Mutating a minibinder against a cupin domain-containing protein

The target is a cupin domain-containing protein from Spirochaetales.

Target sequence: MSMNYFFDKDIEAFDLSDKSKRKTIAHGKNLTTCHLYFEAGGIGEPHKHPQTQVTIVLSGRFEFTLNGDTVLLSSGDSVYIPGNAEHSLVCLEKGELIDVFTPEREDLI

Starting minibinder: NEEQREVARLFIQLMKLKKAGKADEADKELMKLIQDFFQILSELGESEEAREIVLKMVEEFEKKFPGKMSELQKQVLQAIKNAVN

This is the structural model for those sequences.
């Protein structure tokens, strides 16, 4: 039974590609949080989902695209992604992101 | 730098082409070349060594695909060359 505490040492990463991986960390019915790790050249392929998302850049530099508009994001920057908005990214410098979804992303748990 | 960001924006366009099922083999090879481009710059910085490696990669691509290039393909190669000059 999952308590409200999620300890990083107990969470295995899921390889998304040779240049990216994801850990699903704190989550519950109303919210899923993921920790993403990217090497330079890693990508988040264009996609959309019904959940609303916030992405927070912990480190690195990312060219982030939301509904066709692109911006550079770096440490401390964030983006609000409405439900069903197409988004993608390219990692320019090795870095990490936190993605938060509401409601939960059961497919990532 | 701004030239690297342009390469990244063009990469997104290539990814959209692939998702739509409209990417040819040259497009797919350019996607790999772009990933290597960023990795090389991450490892070597904007050094002369990085420039030489990247320009050789472009040369090899052009030899492998000697026919007429699409506008997007031309833009990608030019942006990569601009980024290392």
């Amino acid at each position: 039974m999952s308590m409200n505490y999620f300890f990083d040492k107990d969470i295995e990463a899921f390889d998304l590609s040779d240049k990216s991986k994801r850990k699903t960390i704190a989550h519950g019915k109303n919210l899923t949080t993921c920790h993403l790790y990217f090497e330079a050249g890693g990508i988040g392929e264009p996609h959309k989902h019904p959940q609303t998302q916030v992405t927070i850049v912990l480190s690195g530099r990312f060219e982030f695209t939301l509904n066709g508009d692109t911006v550079l994001l770096s440490s401390g920057d964030s983006v609000y992604i409405p439900g069903n908005a197409e988004h993608s990214l390219v990692c320019l410098e090795k870095g990490e992101l936190i993605d938060v979804f509401t409601p939960e992303r059961e497919d990532l748990i | 730098n701004e030239e690297q960001r342009e390469v990244a924006r063009l990469f997104i366009q290539l990814m959209k082409l692939k998702k739509a099922g409209k990417a040819d083999e040259a497009d797919k090879e350019l996607m790999k070349l772009i990933q290597d481009f960023f990795q090389i710059l991450s490892e070597l910085g904007e050094s002369e060594e990085a420039r030489e490696i990247v320009l050789k990669m472009v040369e090899e691509f052009e030899k492998k695909f000697p026919g007429k290039m699409s506008e997007l393909q031309k833009q990608v190669l030019q942006a990569i060359k601009n980024a290392v000059n």

All structures and binding outcomes here are predictions from modeled complexes, not measurements.

1. Here N1D, R5W, A8Y and F38V were examined together. Predicted binding was greatly diminished, so the starting design remained the baseline. In that design, Arg5 on helix 1 formed a salt bridge with target Glu63, Ala8 sat against target Glu63 and Val90, and Phe38 on helix 2 covered target Ala40, Gly41, Val90 and Leu92. The variant had no reliable placement. A lost charge, crowding at position 8 and a shrunken hydrophobic side chain were all plausible causes.

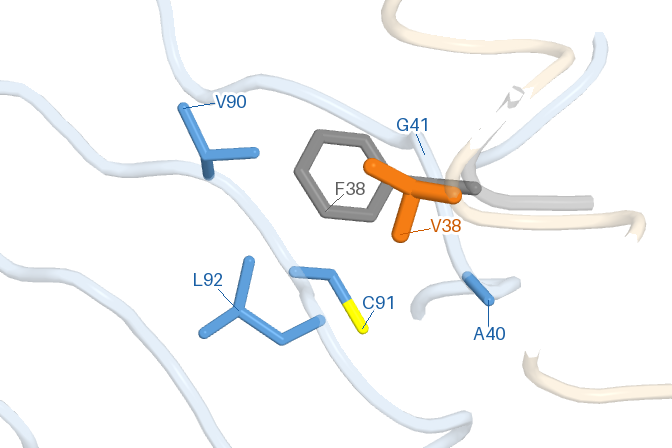
F38V near target Ala40, Gly41, Val90 and Leu92, with the old side chain gray, the new one orange and target residues blue. Only one of the repeated predictions is pictured each time, with dashes for its possible hydrogen bonds; the discussion ignores those that don't recur across predictions.

2. The R9Q variant showed poorer predicted binding and was dropped. The binder's Arg9, on helix 1, had formed a second salt bridge with target Glu63 and rested against target Thr70. Glutamine touched both and hydrogen-bonded to Glu63, which suggested that a neutral partner was no substitute for a positive charge there.

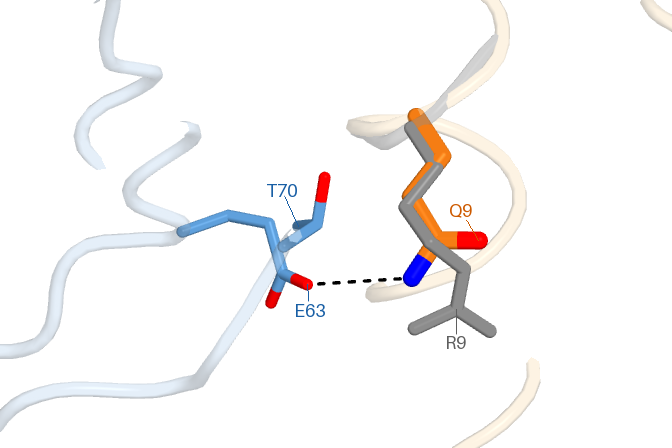
R9Q with target Glu63 and Thr70.

3. In silico, the affinity of the N1S/K16H variant improved, and it became the baseline. The binder's first residue only grazed target Arg61 either way. On helix 1, Lys16 had hardly reached target Pro46 and Glu86, whereas histidine lay against the proline and hydrogen-bonded to the glutamate. That made His16 the likelier contributor, although neither mutation was tested alone.

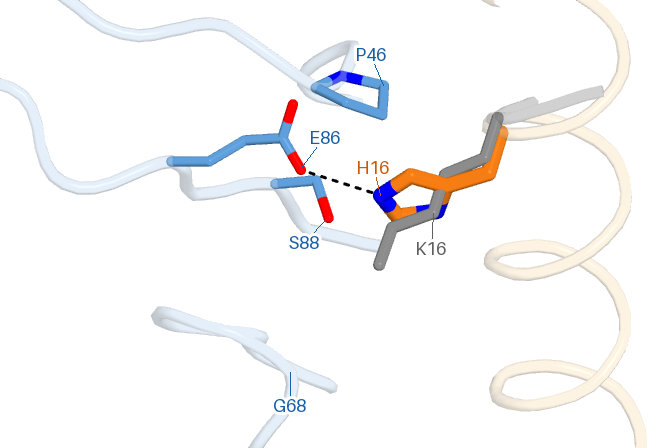
K16H with target Pro46, Glu86 and Ser88.

4. Carrying R5Y and H16W, the modeled complex appeared much less stable than the baseline, and both were discarded. Tyr5 hydrogen-bonded to target Arg61 and touched target Leu72 and Leu92, but the salt bridge to Glu63 was gone. Trp16 stayed against target Pro46 and Glu86, with its hydrogen bond going to Ser88 instead. The binder's Ala8 also lost target Val90, and its Lys19 lost a hydrogen bond to the Pro46 backbone. The new contacts apparently could not cover these losses.

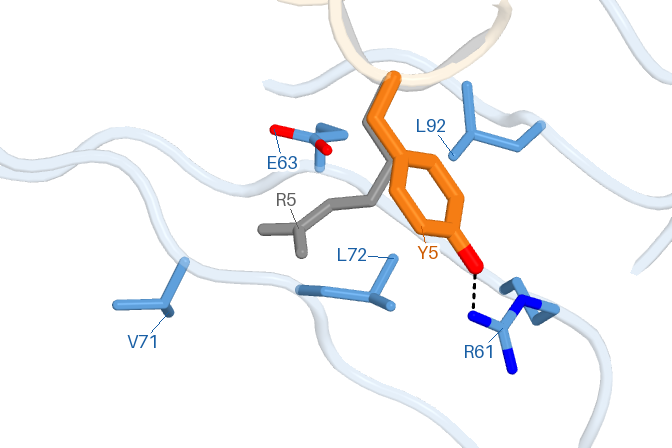
R5Y with target Arg61, Glu63, Leu72 and Leu92.

5. Here Q35W was examined. It sharply diminished predicted binding and was not kept. The binder's Gln35, on helix 2, had nestled against target Lys19 and Gly41, hydrogen-bonding to the glycine's backbone. With tryptophan the complex could not be modeled confidently, perhaps because a large, rigid ring could not reproduce that close polar fit.

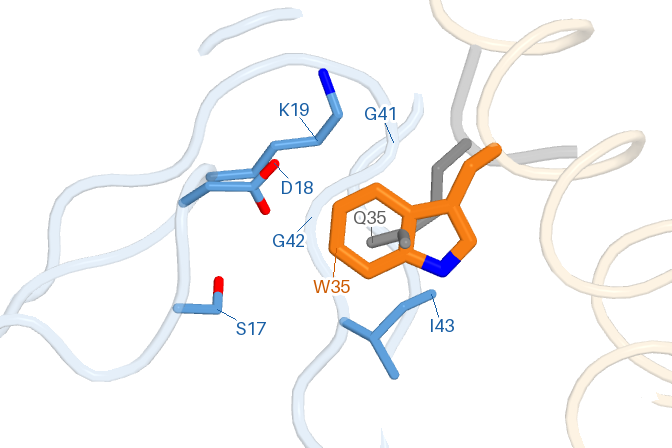
Q35W with target Asp18, Lys19, Gly41 and Ile43.

6. The R5E/K19M variant showed far poorer predicted binding, leaving the baseline unchanged. No dependable binding mode emerged. Glutamate at binder position 5 would have faced the like charge of target Glu63, and methionine could not replace the hydrogen bond from the binder's Lys19 to the target's Pro46 backbone. Either could have mattered.

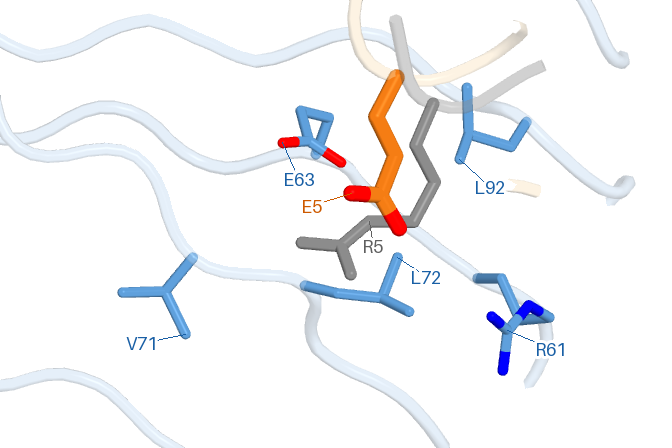
R5E with target Arg61, Glu63 and Leu72.

7. In silico, the affinity of the S1E/Q4W/H16L/F38E variant declined steeply, and it was set aside. Its position on the target was uncertain. The binder's Ser1 and Gln4 had made only marginal contacts. More suspect were leucine, which could not supply His16's hydrogen bond to target Glu86, and glutamate, which put a charge where Phe38 had met the nonpolar Ala40 and Leu92 of the target.

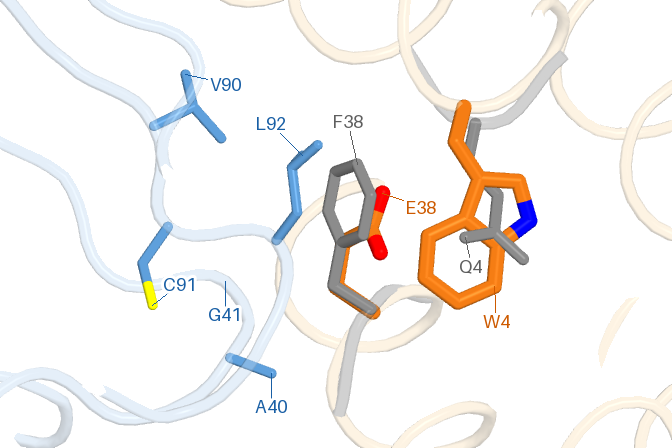
F38E and Q4W laid onto the baseline's pose, with target Ala40, Gly41, Val90 and Leu92.

8. Carrying F11M, the modeled complex appeared more stable, and this became the baseline. Methionine on helix 1 touched the same target residues as phenylalanine had, Ile43 and Val90. Nearby, the binder's Ala8 picked up target Leu92 and its Ile12 picked up target Glu63. A slimmer, more flexible hydrophobic side chain may have let the helix settle more snugly.

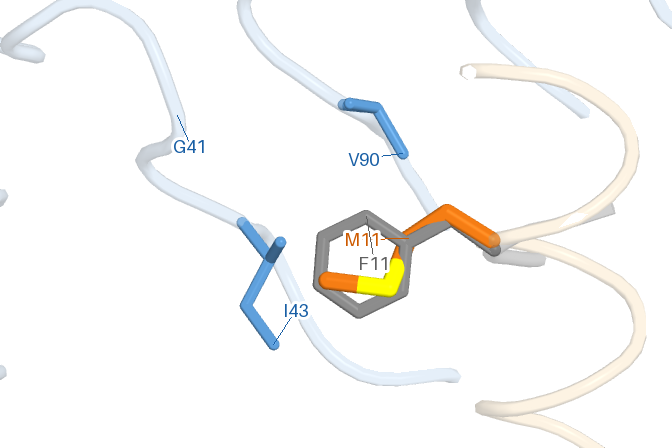
F11M with target Gly41, Ile43 and Val90.

9. Here R5Q and Q39L were examined. Predicted binding was diminished, so neither was carried forward. Gln5 kept the contact with target Leu72 but lost Glu63. On helix 2, Gln39 had hydrogen-bonded to target Lys19, which leucine merely brushed. Each mutation removed a polar interaction, and their effects could not be separated.

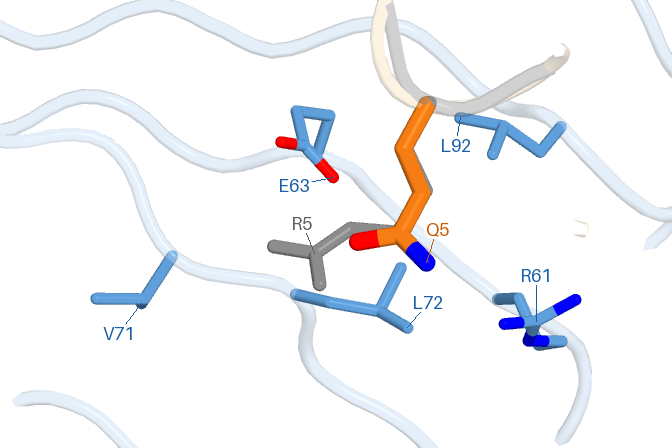
R5Q with target Arg61, Glu63 and Leu72.

10. The A8D/M15F variant showed much poorer predicted binding and was rejected. It gave no trustworthy complex. The binder's Ala8 had been tucked against target Glu63, Val90 and Leu92, so aspartate would have put a negative charge beside an acid and two hydrophobic residues. Phenylalanine may also have been too rigid for the spot Met15 filled against target Ile43, Pro46 and Val90.

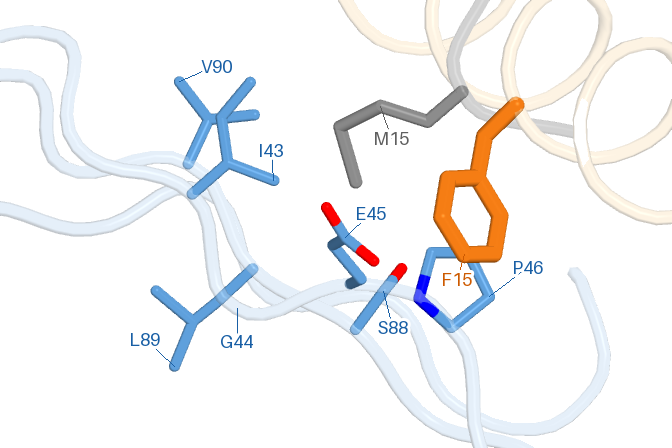
M15F with target Ile43, Pro46 and Val90.

11. In silico, the affinity of the R5Q/A8G/Q35E/S42K variant fell far below the baseline, which stood. The variant could not be placed with confidence. Besides giving up Arg5's salt bridge, it removed Ala8's methyl group and the side-chain amide with which Gln35 donated a hydrogen bond to target Gly41. The binder's Ser42 had only skimmed target Ala40, so lysine's role was unclear.

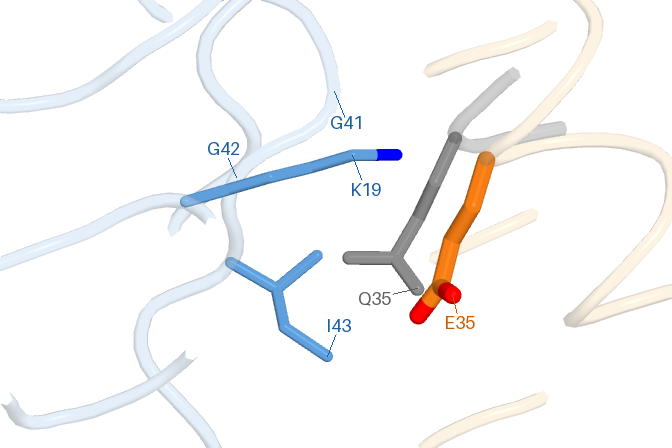
Q35E with target Lys19, Gly41 and Ile43.

12. Carrying D24S, S42N, E46K and P66A, the modeled complex appeared more stable, and all four entered the baseline. Binder positions 24, 46 and 66 lay in loops, without lasting target contact before or after. On helix 2, Asn42 reached further than serine, resting on target Ala40 and hydrogen-bonding to the backbone of target Lys94. The binder's Phe38 regained target Val90, while Ile12 and Lys19 shed some contacts. Asn42 offered the most direct explanation, but the loop mutations could also have helped.

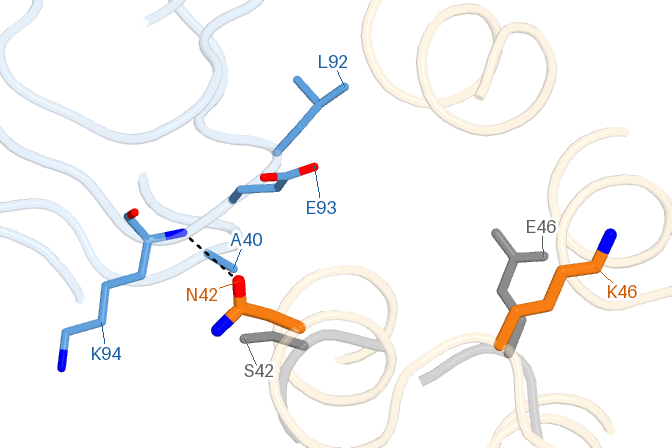
S42N and E46K with target Ala40, Leu92, Glu93 and Lys94.

13. Here M15R was examined. It diminished predicted binding, so methionine stayed. Arginine kept the contacts with target Ile43 and Pro46 and formed a salt bridge with target Glu45, but the binder's Lys18 lost its own bridge to that glutamate. The likely result was a swap of partners that left a charge on a partly hydrophobic patch, a cost that small gains at binder positions 11 and 19 did not offset.

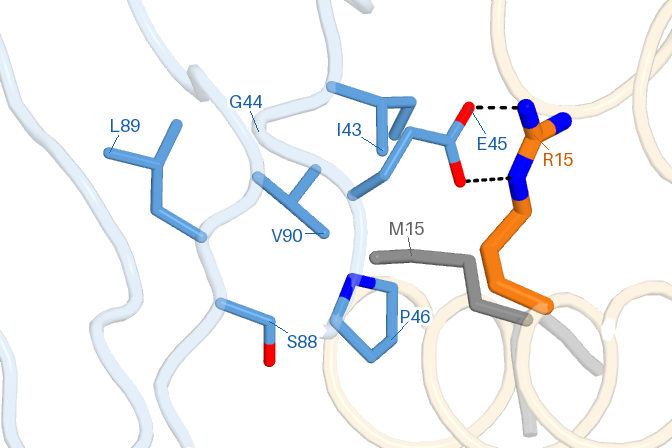
M15R with target Ile43, Glu45 and Pro46.

14. The I12K/Q39M variant showed poorer predicted binding and was not retained. The binder's Ile12 had leaned on target Val90, whereas lysine left it and made only glancing contact with target Thr65 and Thr70. Met39, like leucine earlier, lost the hydrogen bond to target Lys19. A hydrophobic contact and a polar one thus disappeared together.

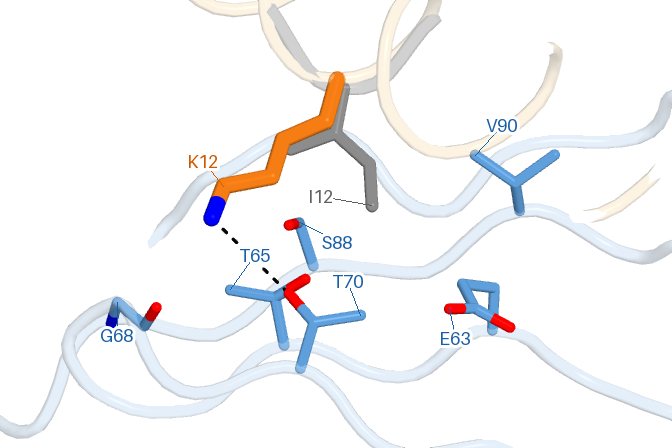
I12K with target Thr65, Thr70 and Val90.

15. In silico, the R5K variant's affinity declined relative to the baseline, so arginine was kept. Lysine still lay against target Glu63 and Leu72 but formed no salt bridge. Positive charge alone was evidently insufficient, and arginine's longer reach and forked guanidinium group probably suited the carboxylate better.

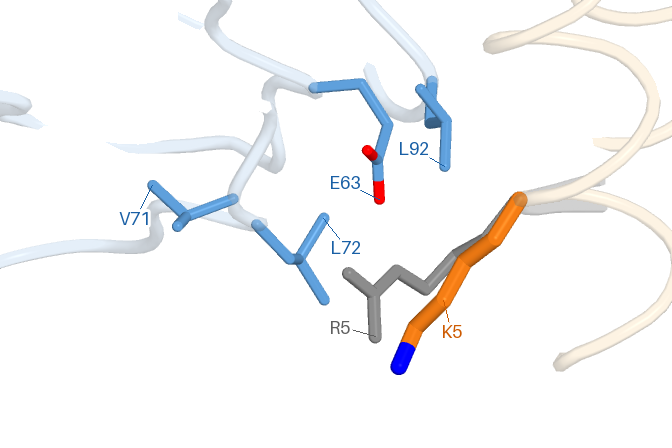
R5K with target Glu63 and Leu72.

16. Carrying M11Q, K19E, F38W and Q39A, the modeled complex appeared far less stable, and the baseline held. No convincing arrangement was found. The binder's Lys19 had by then been forming a salt bridge with target Glu86, which glutamate would be expected to repel. The other mutations put a polar group by target Val90, enlarged the ring at position 38 and removed Gln39's hydrogen bond. No single cause could be isolated.

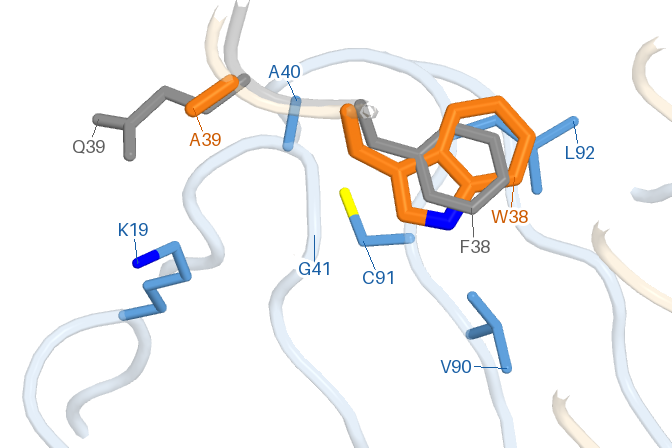
F38W and Q39A laid onto the baseline's pose, with target Lys19, Ala40, Val90 and Leu92.

The best design came from round 12 and carried N1S, F11M, K16H, D24S, S42N, E46K and P66A. Its interface was modeled confidently, and its predicted binding was far better than that of the starting design.

Final sequence: SEEQREVARLMIQLMHLKKAGKASEADKELMKLIQDFFQILNELGKSEEAREIVLKMVEEFEKKFAGKMSELQKQVLQAIKNAVN

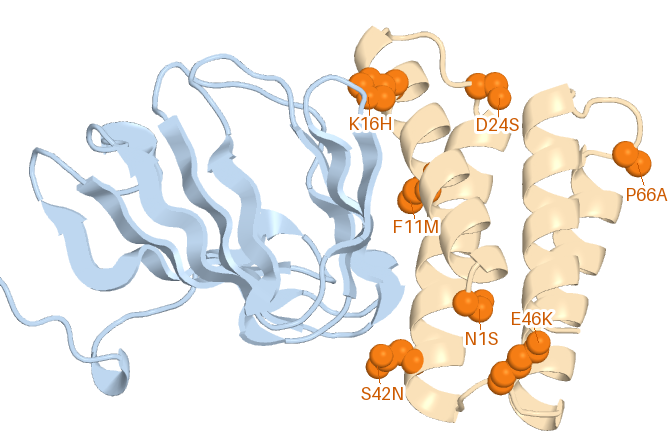
The final complex, with the target pale blue, the binder pale orange and the side chains that differ from the start as orange spheres.

The predictions favored a hydrophobic core around target Val90, Leu92, Ile43 and Pro46. The binder supplied it with a small Ala8, flexible Met11 and Met15, Ile12 and an aromatic Phe38, with His16 resting on the proline. Around that core they favored positive charges facing the target's acids: Arg5 and Arg9 at Glu63, Lys18 at Glu45 and Lys19 at Glu86. On helix 2 they favored amide side chains, with Gln35 and Asn42 bonding to the backbone of target Gly41 and Lys94, and Gln39 to target Lys19.

Single mutations argued against lysine at binder position 5, glutamine at 9, arginine at 15 and tryptophan at 35, and for methionine over phenylalanine at 11. Less certainly, since the mutations came in groups, the predictions disfavored acids facing the target's glutamates, charge or extra bulk in the core, and nonpolar replacements for Gln39.